The target is Mediator of RNA polymerase II transcription subunit 9 from Rhizoctonia solani, possibly just one domain of it: MGQSPLPDRATISEDIDNILRELVACVQRFRCPSELDFPPNTQNALVILNSEKNKPFINQLRRLNGLRTKLAQIQPLEDKQLETKQRATGQAIGRALLRMKEHQEKLYKLSKA

The starting binder is a nanobody: QVQLVESGGGMVQPGGSLRLSCAASGFTFSSSAMSWVRRAPGKGPEWVSTIDPGGGSTYYADSVKGRFTISRDNAKNTLYLQMNSLKPEDTALYYCARGELVDKDTLVVDHWGQGTQVTVSS

Computed backbone of the complex, before any changes:
């Protein structure tokens, strides 16, 4: 009798498409707060407070990181087209996280004014 | 009210070891991710390590990986940091913090202690 069930190419492709769809939706809906709360006397933007003001920003970081983790768990079956799709989706998530770091740095600089 | 009290710091020679403790009160310790953060002279805070609420997952900065071990005892409401193979660059004020790492280098905190001094010098 046959082999263990394995996901096929179409299923893997759909899983990657769903991740990209979730990424686009959450990026389109995100509105960066005008301010963030930072710890007193902080010297960089990398530590932020877990405050009500900061929750929309924190939740977006969690969501984007979750999509990155979910994408990394997908096995592309040594299929070059799936590997390319996975890499492109990963780069899109990476750009979204980079924009979040740029927002964080900008808001840190404003908090020092 | 949340209180975090660090202890166990001191002076040690390079290659030595120290174990830091953090006594927690005023919140449900077992439901909170906990972190160690350090501040070297003249520098801002640097994330060191994070442990999930149950203790099942631990995370470390590259600069301490393999040398430091974070742990927790939820029955005693205590967070620990075992520091081995200490180097002069580990000299810092070490803070216990309630908070988590939400990306590879963004730390979200809501409380921290006054810190305990670790000095590594020959």
């Amino acid at each position: 009798m046959g082999q263990s069930p394995l996901p096929d190419r179409a299923t893997i492709s759909e899983d990657i498409d769903n991740i990209l769809r979730e990424l686009v939706a959450c990026v389109q809906r995100f509105r960066c707060p005008s301010e963030l709360d930072f710890p007193p006397n902080t010297q960089n933007a990398l530590v932020i407070l877990n405050s009500e003001k900061n929750k929309p920003f924190i939740n977006q970081l969690r969501r984007l990181n979750g999509l990155r983790t979910k994408l990394a768990q997908i096995q592309p079956l040594e299929d070059k087209q799936l590997e390319t799709k996975q890499r492109a989706t990963g780069q899109a998530i990476g750009r979204a996280l980079l924009r979040m770091k740029e927002h964080q740095e900008k808001l840190y600089k404003l908090s020092k004014a | 009210q949340v209180q975090l009290v660090e202890s166990g710091g001191g002076m040690v020679q390079p290659g030595g070891s120290l174990r830091l403790s953090c006594a927690a009160s005023g919140f449900t310790f077992s439901s909170s991710a906990m972190s160690w953060v350090r501040r070297a002279p003249g520098k801002g805070p640097e994330w060191v390590s994070t442990i999930d609420p149950g203790g099942g997952s631990t995370y470390y900065a590259d600069s301490v990986k393999g040398r430091f071990t974070i742990s927790r005892d939820n029955a005693k409401n205590t967070l620990y940091l075992q520091m081995n193979s200490l180097k002069p660059e580990d000299t810092a004020l070490y803070y216990c913090a309630r908070g988590e790492l939400v990306d590879k280098d963004t730390l979200v905190v809501d409380h921290w202690g006054q810190g305990t001094q670790v000095t590594v010098s020959s």

The site combines a target strand, Val47 to Leu49, with neighboring loops and a helical surface bearing Ile58, Leu61, Arg62, Arg68, Leu97 and Lys101. The binder's CDR3 loop pairs with the strand, backbone to backbone, and reaches across the helices. Residues are numbered sequentially along each chain, not by an antibody scheme. All structures and binding outcomes here are computed; none is measured.

## Design 1: D103Y

The binder's Asp103, in CDR3, forms salt bridges with target Arg68 and Lys101. What happens when tyrosine replaces it?

Result: The swap is predicted to stabilize the complex, and this becomes the working design. Tyr103 rests against target Asn65 and Leu97, suggesting that covering this partly nonpolar patch outweighs the lost charge pairs.

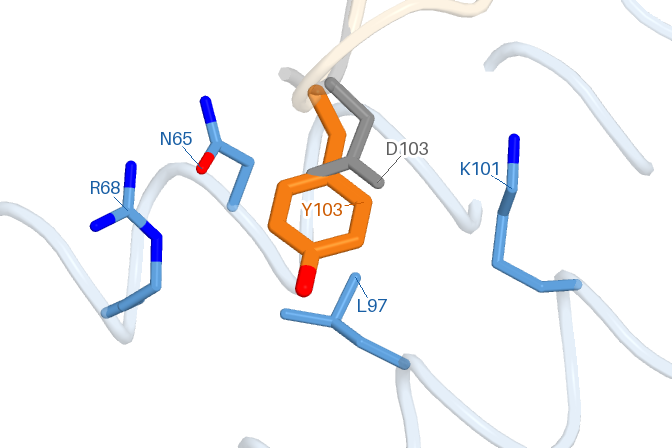
D103Y, with the old side chain in gray, the new one in orange, and target Asn65, Arg68, Leu97 and Lys101 in blue. Each close-up shows one of several predicted models, with close polar atoms joined by dashes; the discussion ignores those that don't recur across predictions.

## Design 2: E100N

Glu100, also in CDR3, pairs with target Arg62. How does a shorter, neutral asparagine compare?

Result: The prediction is a less stable complex, so Glu100 stays. Asn100 finds no lasting contact, and the missing salt bridge is the likely cost.

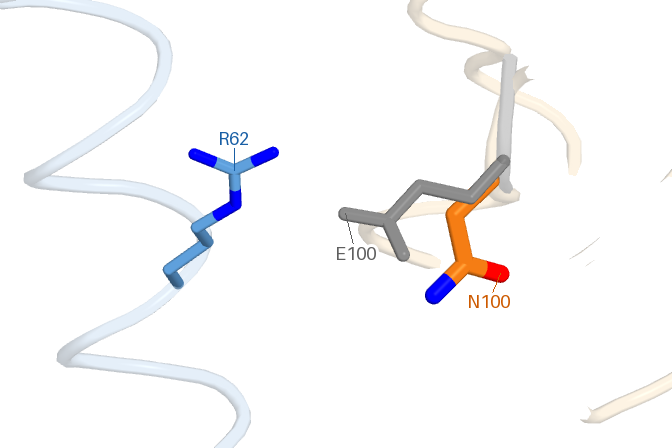
E100N beside target Arg62.

## Design 3: D105G

CDR3's Asp105 touches target Leu46 and forms a salt bridge with Lys101. What if glycine takes its place?

Result: Removing the side chain is predicted to stabilize the complex, and the swap is kept. Gly105 only grazes target Leu46 and Gln104, but binder Thr106 now meets target Leu61, and framework Pro45 meets target Asn44. Glycine may let the loop settle more comfortably.

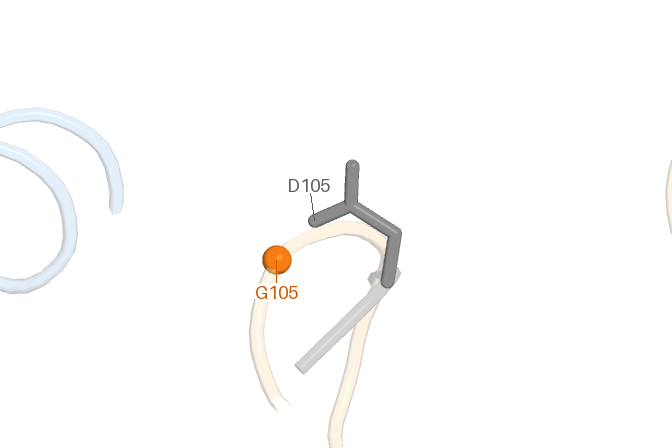
D105G, with the old binder laid onto the new pose and no target residue near enough to draw.

## Design 4: L101D and V108I

Within CDR3, Leu101 has no regular partner, while Val108 nestles against target Ile48, Asn50 and Ile58. What do aspartate at 101 and isoleucine at 108 do together?

Result: The pair is predicted to destabilize the complex greatly and is dropped. The binder cannot be placed reliably. Either the new charge or the added bulk could be responsible.

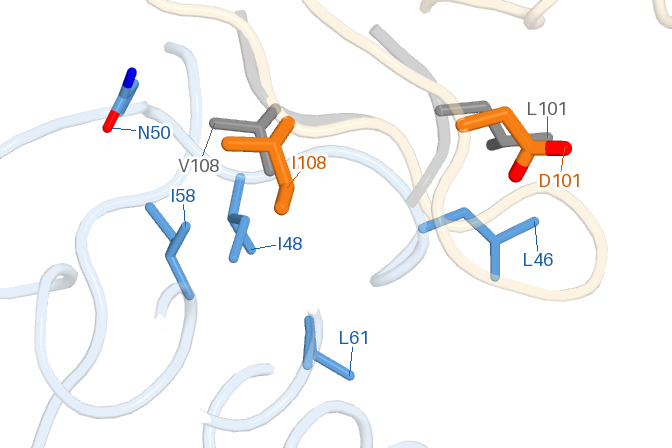
L101D and V108I with target Leu46, Ile48, Asn50, Ile58 and Leu61.

## Design 5: A33Y and D110S

Ala33 in CDR1 makes no consistent target contact, and Asp110 in CDR3 just brushes target Asn50. How do tyrosine and serine fare in their places?

Result: Predicted stability rises, and both swaps join the working design. Ser110 hydrogen-bonds to Asn50, while Tyr33 gains no lasting partner. The bond is a plausible explanation, though neither swap is tested alone.

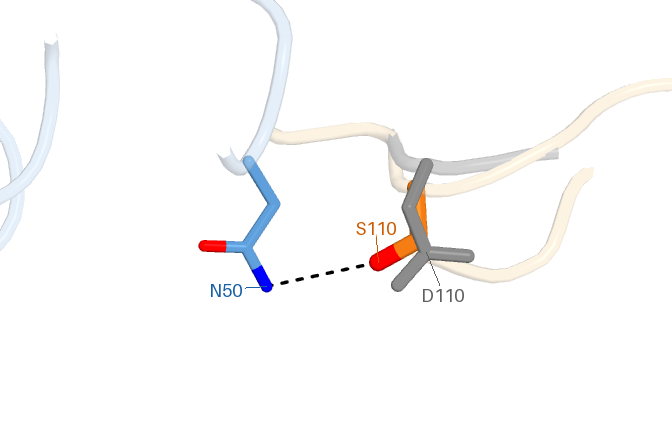
D110S beside target Asn50.

## Design 6: T106N

CDR3's Thr106 lies against target Ile48, Leu61 and Gln104, hydrogen-bonding to the last. What does asparagine do here?

Result: A large destabilization is predicted, with no dependable binding geometry, so Thr106 remains. Threonine probably suits this mixed surface because it offers both a methyl group and a hydroxyl, whereas asparagine ends in a wholly polar group.

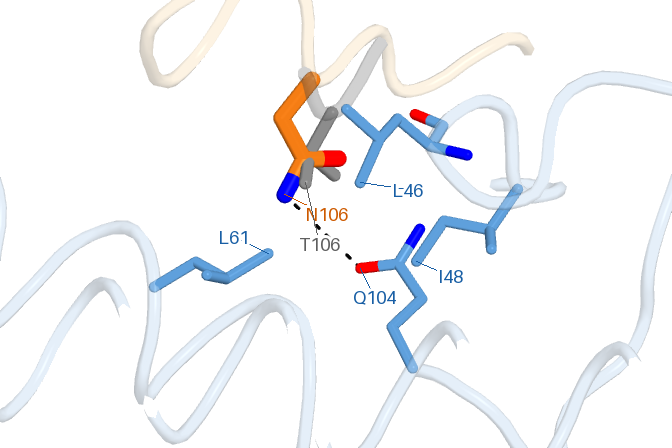
T106N among target Leu46, Ile48, Leu61 and Gln104.

## Design 7: Y103N and L107I

Binder Tyr103 currently touches target Leu97. Further along CDR3, Leu107 contacts target Leu46 and Val47 and shares backbone hydrogen bonds with Leu46 and Ile48. What follows from asparagine at 103 and isoleucine at 107?

Result: Together they are predicted to destabilize the complex sharply, and neither is kept. Asn103 makes only glancing contacts, while Ile107 retains the backbone bonds but loses Val47. Reduced packing at either position could explain it.

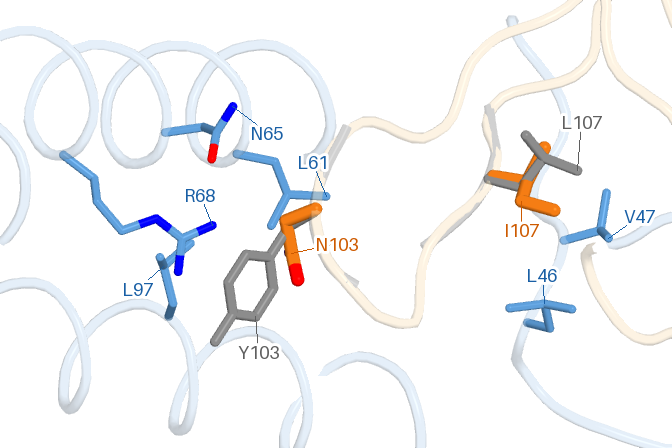
Y103N and L107I with target Leu46, Val47, Leu61, Asn65, Arg68 and Leu97.

## Design 8: V108W

Binder Val108 sits among target Ile48, Asn50 and Ile58. How does this spot respond to tryptophan?

Result: The complex is predicted to be far less stable, and valine stays. No trustworthy placement emerges, perhaps because the double ring is too large for the space.

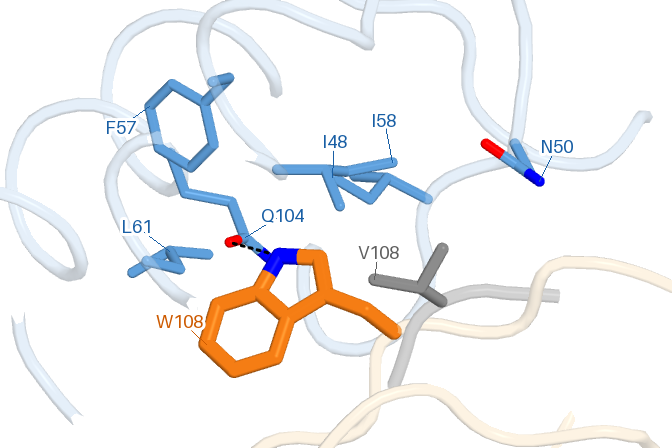
V108W with target Ile48, Asn50, Phe57, Ile58, Leu61 and Gln104.

## Design 9: V102D

CDR3's Val102 leans on target Leu61 and Arg62, and its backbone hydrogen-bonds to Asn65. What does an aspartate do this close to the arginine?

Result: It is predicted to destabilize the complex severely and is discarded. The binder's position becomes uncertain. Burying a charge against Leu61 may cost more than any attraction to Arg62 repays.

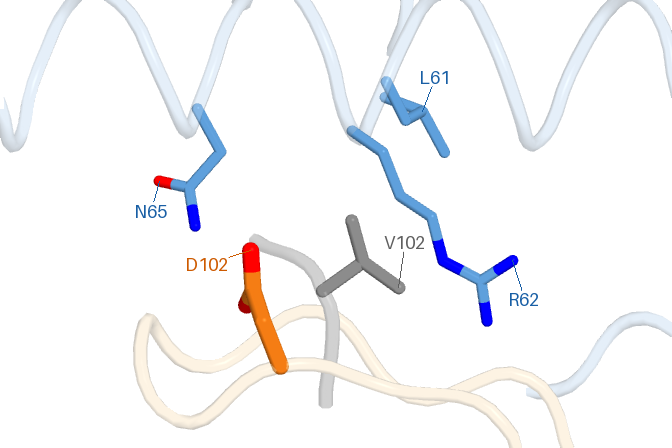
V102D laid onto the earlier design's pose, with target Leu61, Arg62 and Asn65.

## Design 10: L107R

Binder Leu107 pairs with the target's backbone and touches its Leu46 and Val47. What if it becomes arginine?

Result: Predicted stability falls steeply, leaving the working design unchanged. There is no reliable arrangement to inspect, but a charged side chain is probably a poor match for those nonpolar neighbors.

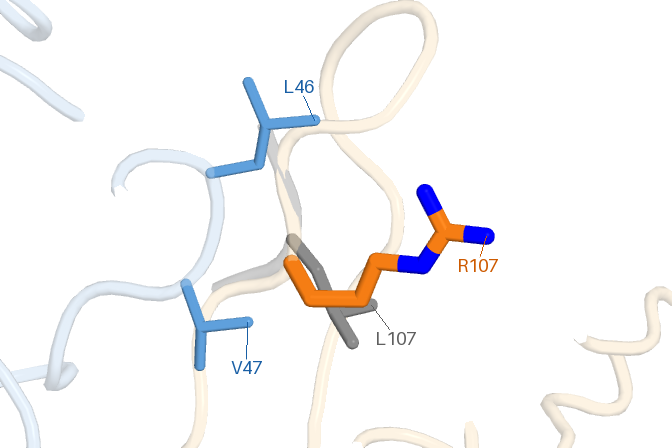
L107R beside target Leu46 and Val47.

## Design 11: D52N and G105Y

Asp52 in CDR2 has no persistent target contact, while binder Gly105 hydrogen-bonds through its backbone to target Lys101. What comes of asparagine at 52 and tyrosine at 105?

Result: The pair is predicted to stabilize the complex, and both carry forward. Tyr105 lies against Lys101, and Asn52 has no regular partner. The ring may cover lysine's hydrocarbon stem, although the two swaps cannot be separated. Design 3's gain may therefore owe more to removing aspartate than to glycine's flexibility.

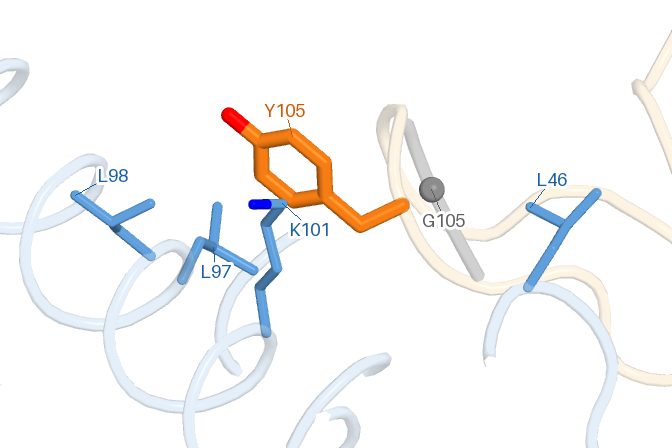
G105Y with target Leu46, Leu97, Leu98 and Lys101.

## Design 12: V108W

In the updated working design, Val108 still touches target Ile48, Asn50 and Ile58. How does tryptophan fare in this setting?

Result: Once more it is predicted to destabilize the complex greatly and is set aside. The binder again lacks a credible placement, consistent with a local shortage of room.

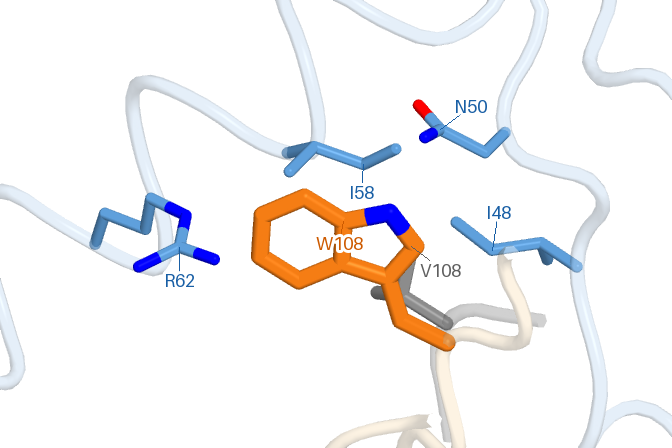
V108W with target Ile48, Asn50, Ile58 and Arg62.

## Design 13: Y103D

Binder Tyr103 now contacts target Asn65, Arg68 and Leu97. What happens if the original aspartate returns?

Result: The reversal brings a large predicted destabilization, so tyrosine stays. Asp103 recovers its salt bridge with Arg68 only, and binder Thr106 and Leu107 lose some packing. As in design 1, the ring seems more valuable than the charge, and it may also help seat the loop.

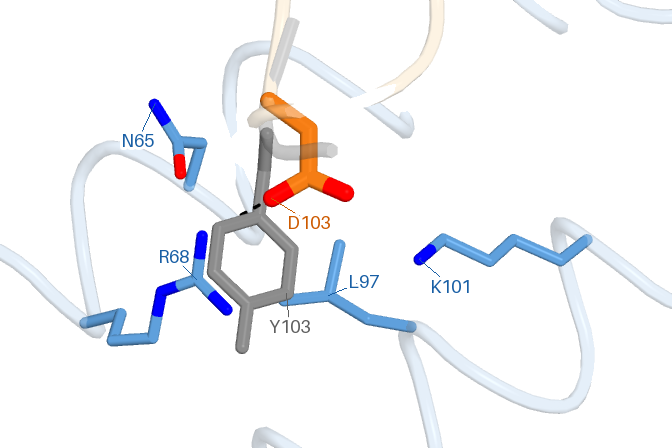
Y103D with target Asn65, Arg68, Leu97 and Lys101.

## Design 14: V108I

Isoleucine adds a single carbon to binder Val108, next to target Ile48, Asn50 and Ile58. What does this swap do alone?

Result: Even this is predicted to destabilize the complex strongly, and it is not kept. Ile108 touches the same residues, but framework Arg39 and Pro45 lose their hydrogen bonds to target Asn41 and Asn44. The extra bulk may shift the nanobody's body, and could also account for design 4.

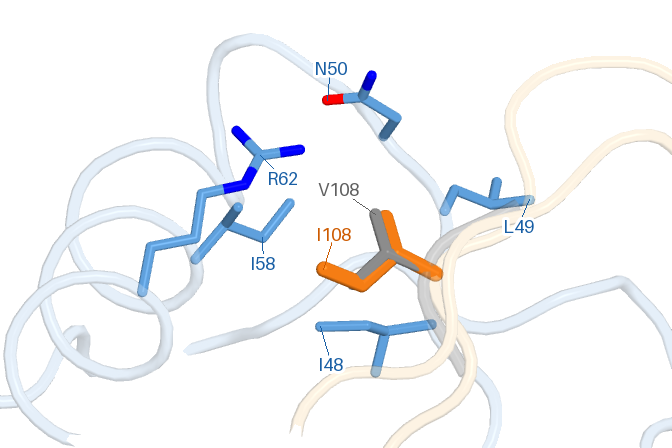
V108I with target Ile48, Leu49, Asn50, Ile58 and Arg62.

## Design 15: Y103D and V108Q

Binder Tyr103 covers target Asn65, Arg68 and Leu97, while Val108 meets target Ile48, Asn50 and Ile58. How do aspartate and glutamine compare?

Result: A much less stable complex is predicted, and both are dropped. Asp103 touches target Leu61 and hydrogen-bonds to Asn65, while Gln108 hydrogen-bonds to Asn50 but loses Ile48. The new bonds apparently cannot replace the lost packing. Since Y103D is costly alone, glutamine's share is unclear.

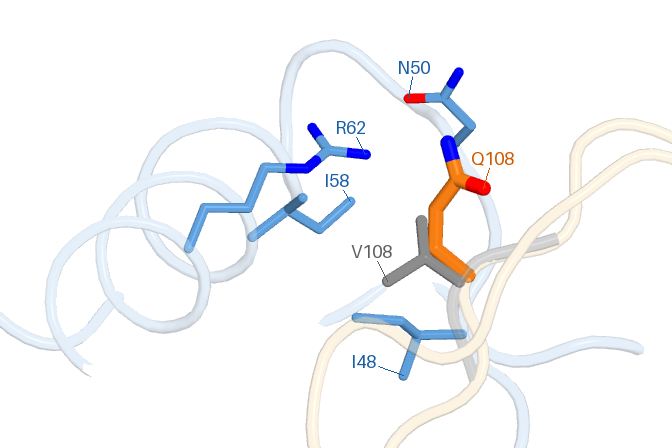
V108Q with target Ile48, Asn50, Ile58 and Arg62.

## Design 16: S110F

Binder Ser110 hydrogen-bonds to target Asn50. What changes with phenylalanine?

Result: The swap is predicted to destabilize the complex substantially, so serine stays. Phe110 touches Asn50 without the hydrogen bond, suggesting that this spot prefers a small polar partner.

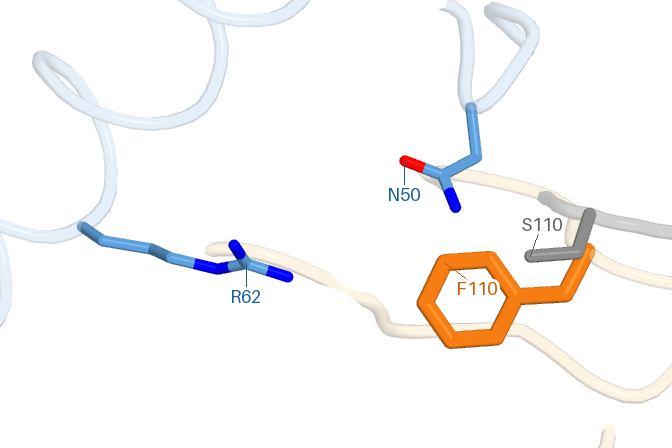
S110F with target Asn50 and Arg62.

## The final design

Design 11 is the best overall: QVQLVESGGGMVQPGGSLRLSCAASGFTFSSSYMSWVRRAPGKGPEWVSTINPGGGSTYYADSVKGRFTISRDNAKNTLYLQMNSLKPEDTALYYCARGELVYKYTLVVSHWGQGTQVTVSS

It carries A33Y, D52N, D103Y, D105Y (by way of glycine) and D110S. Its interface is modelled with confidence, and the complex is predicted to be far more stable than at the start.

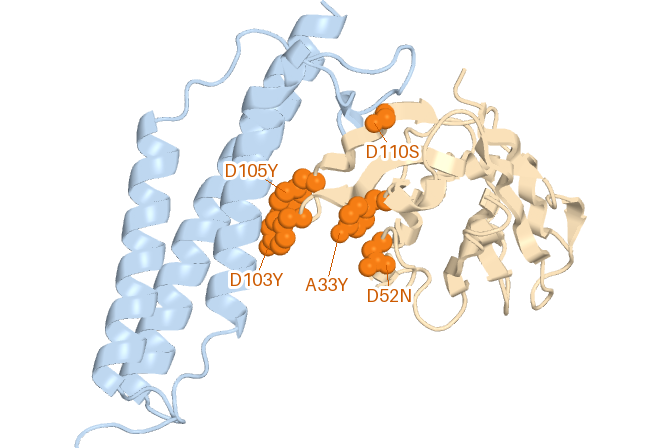
The final complex, with the target in pale blue, the binder in pale orange and side chains that differ from the start as orange spheres.

## What this target wants

The predictions favor a CDR3 that pairs with the target strand through the backbones of Leu107 and Val109, supported by framework Arg39, Pro45 and Trp112. They favor nonpolar side chains at Val102, Leu107 and Val108, with valine preferred even to isoleucine at 108.

Toward the helices, the preferred binder has Tyr103 over target Asn65, Arg68 and Leu97 and, less certainly, Tyr105 against target Lys101. Its favored polar links are Glu100 to target Arg62, Thr106 to target Gln104 and Ser110 to target Asn50. Binder Tyr33 and Asn52 have no demonstrated role of their own.

The predictions argue against charge at binder positions 102 and 107, asparagine at 100 or 106, and extra bulk at 108 or 110. They also discourage matching every positive target residue with an acid: glutamate is favored at 100, but aspartate is better replaced at 103 and 105.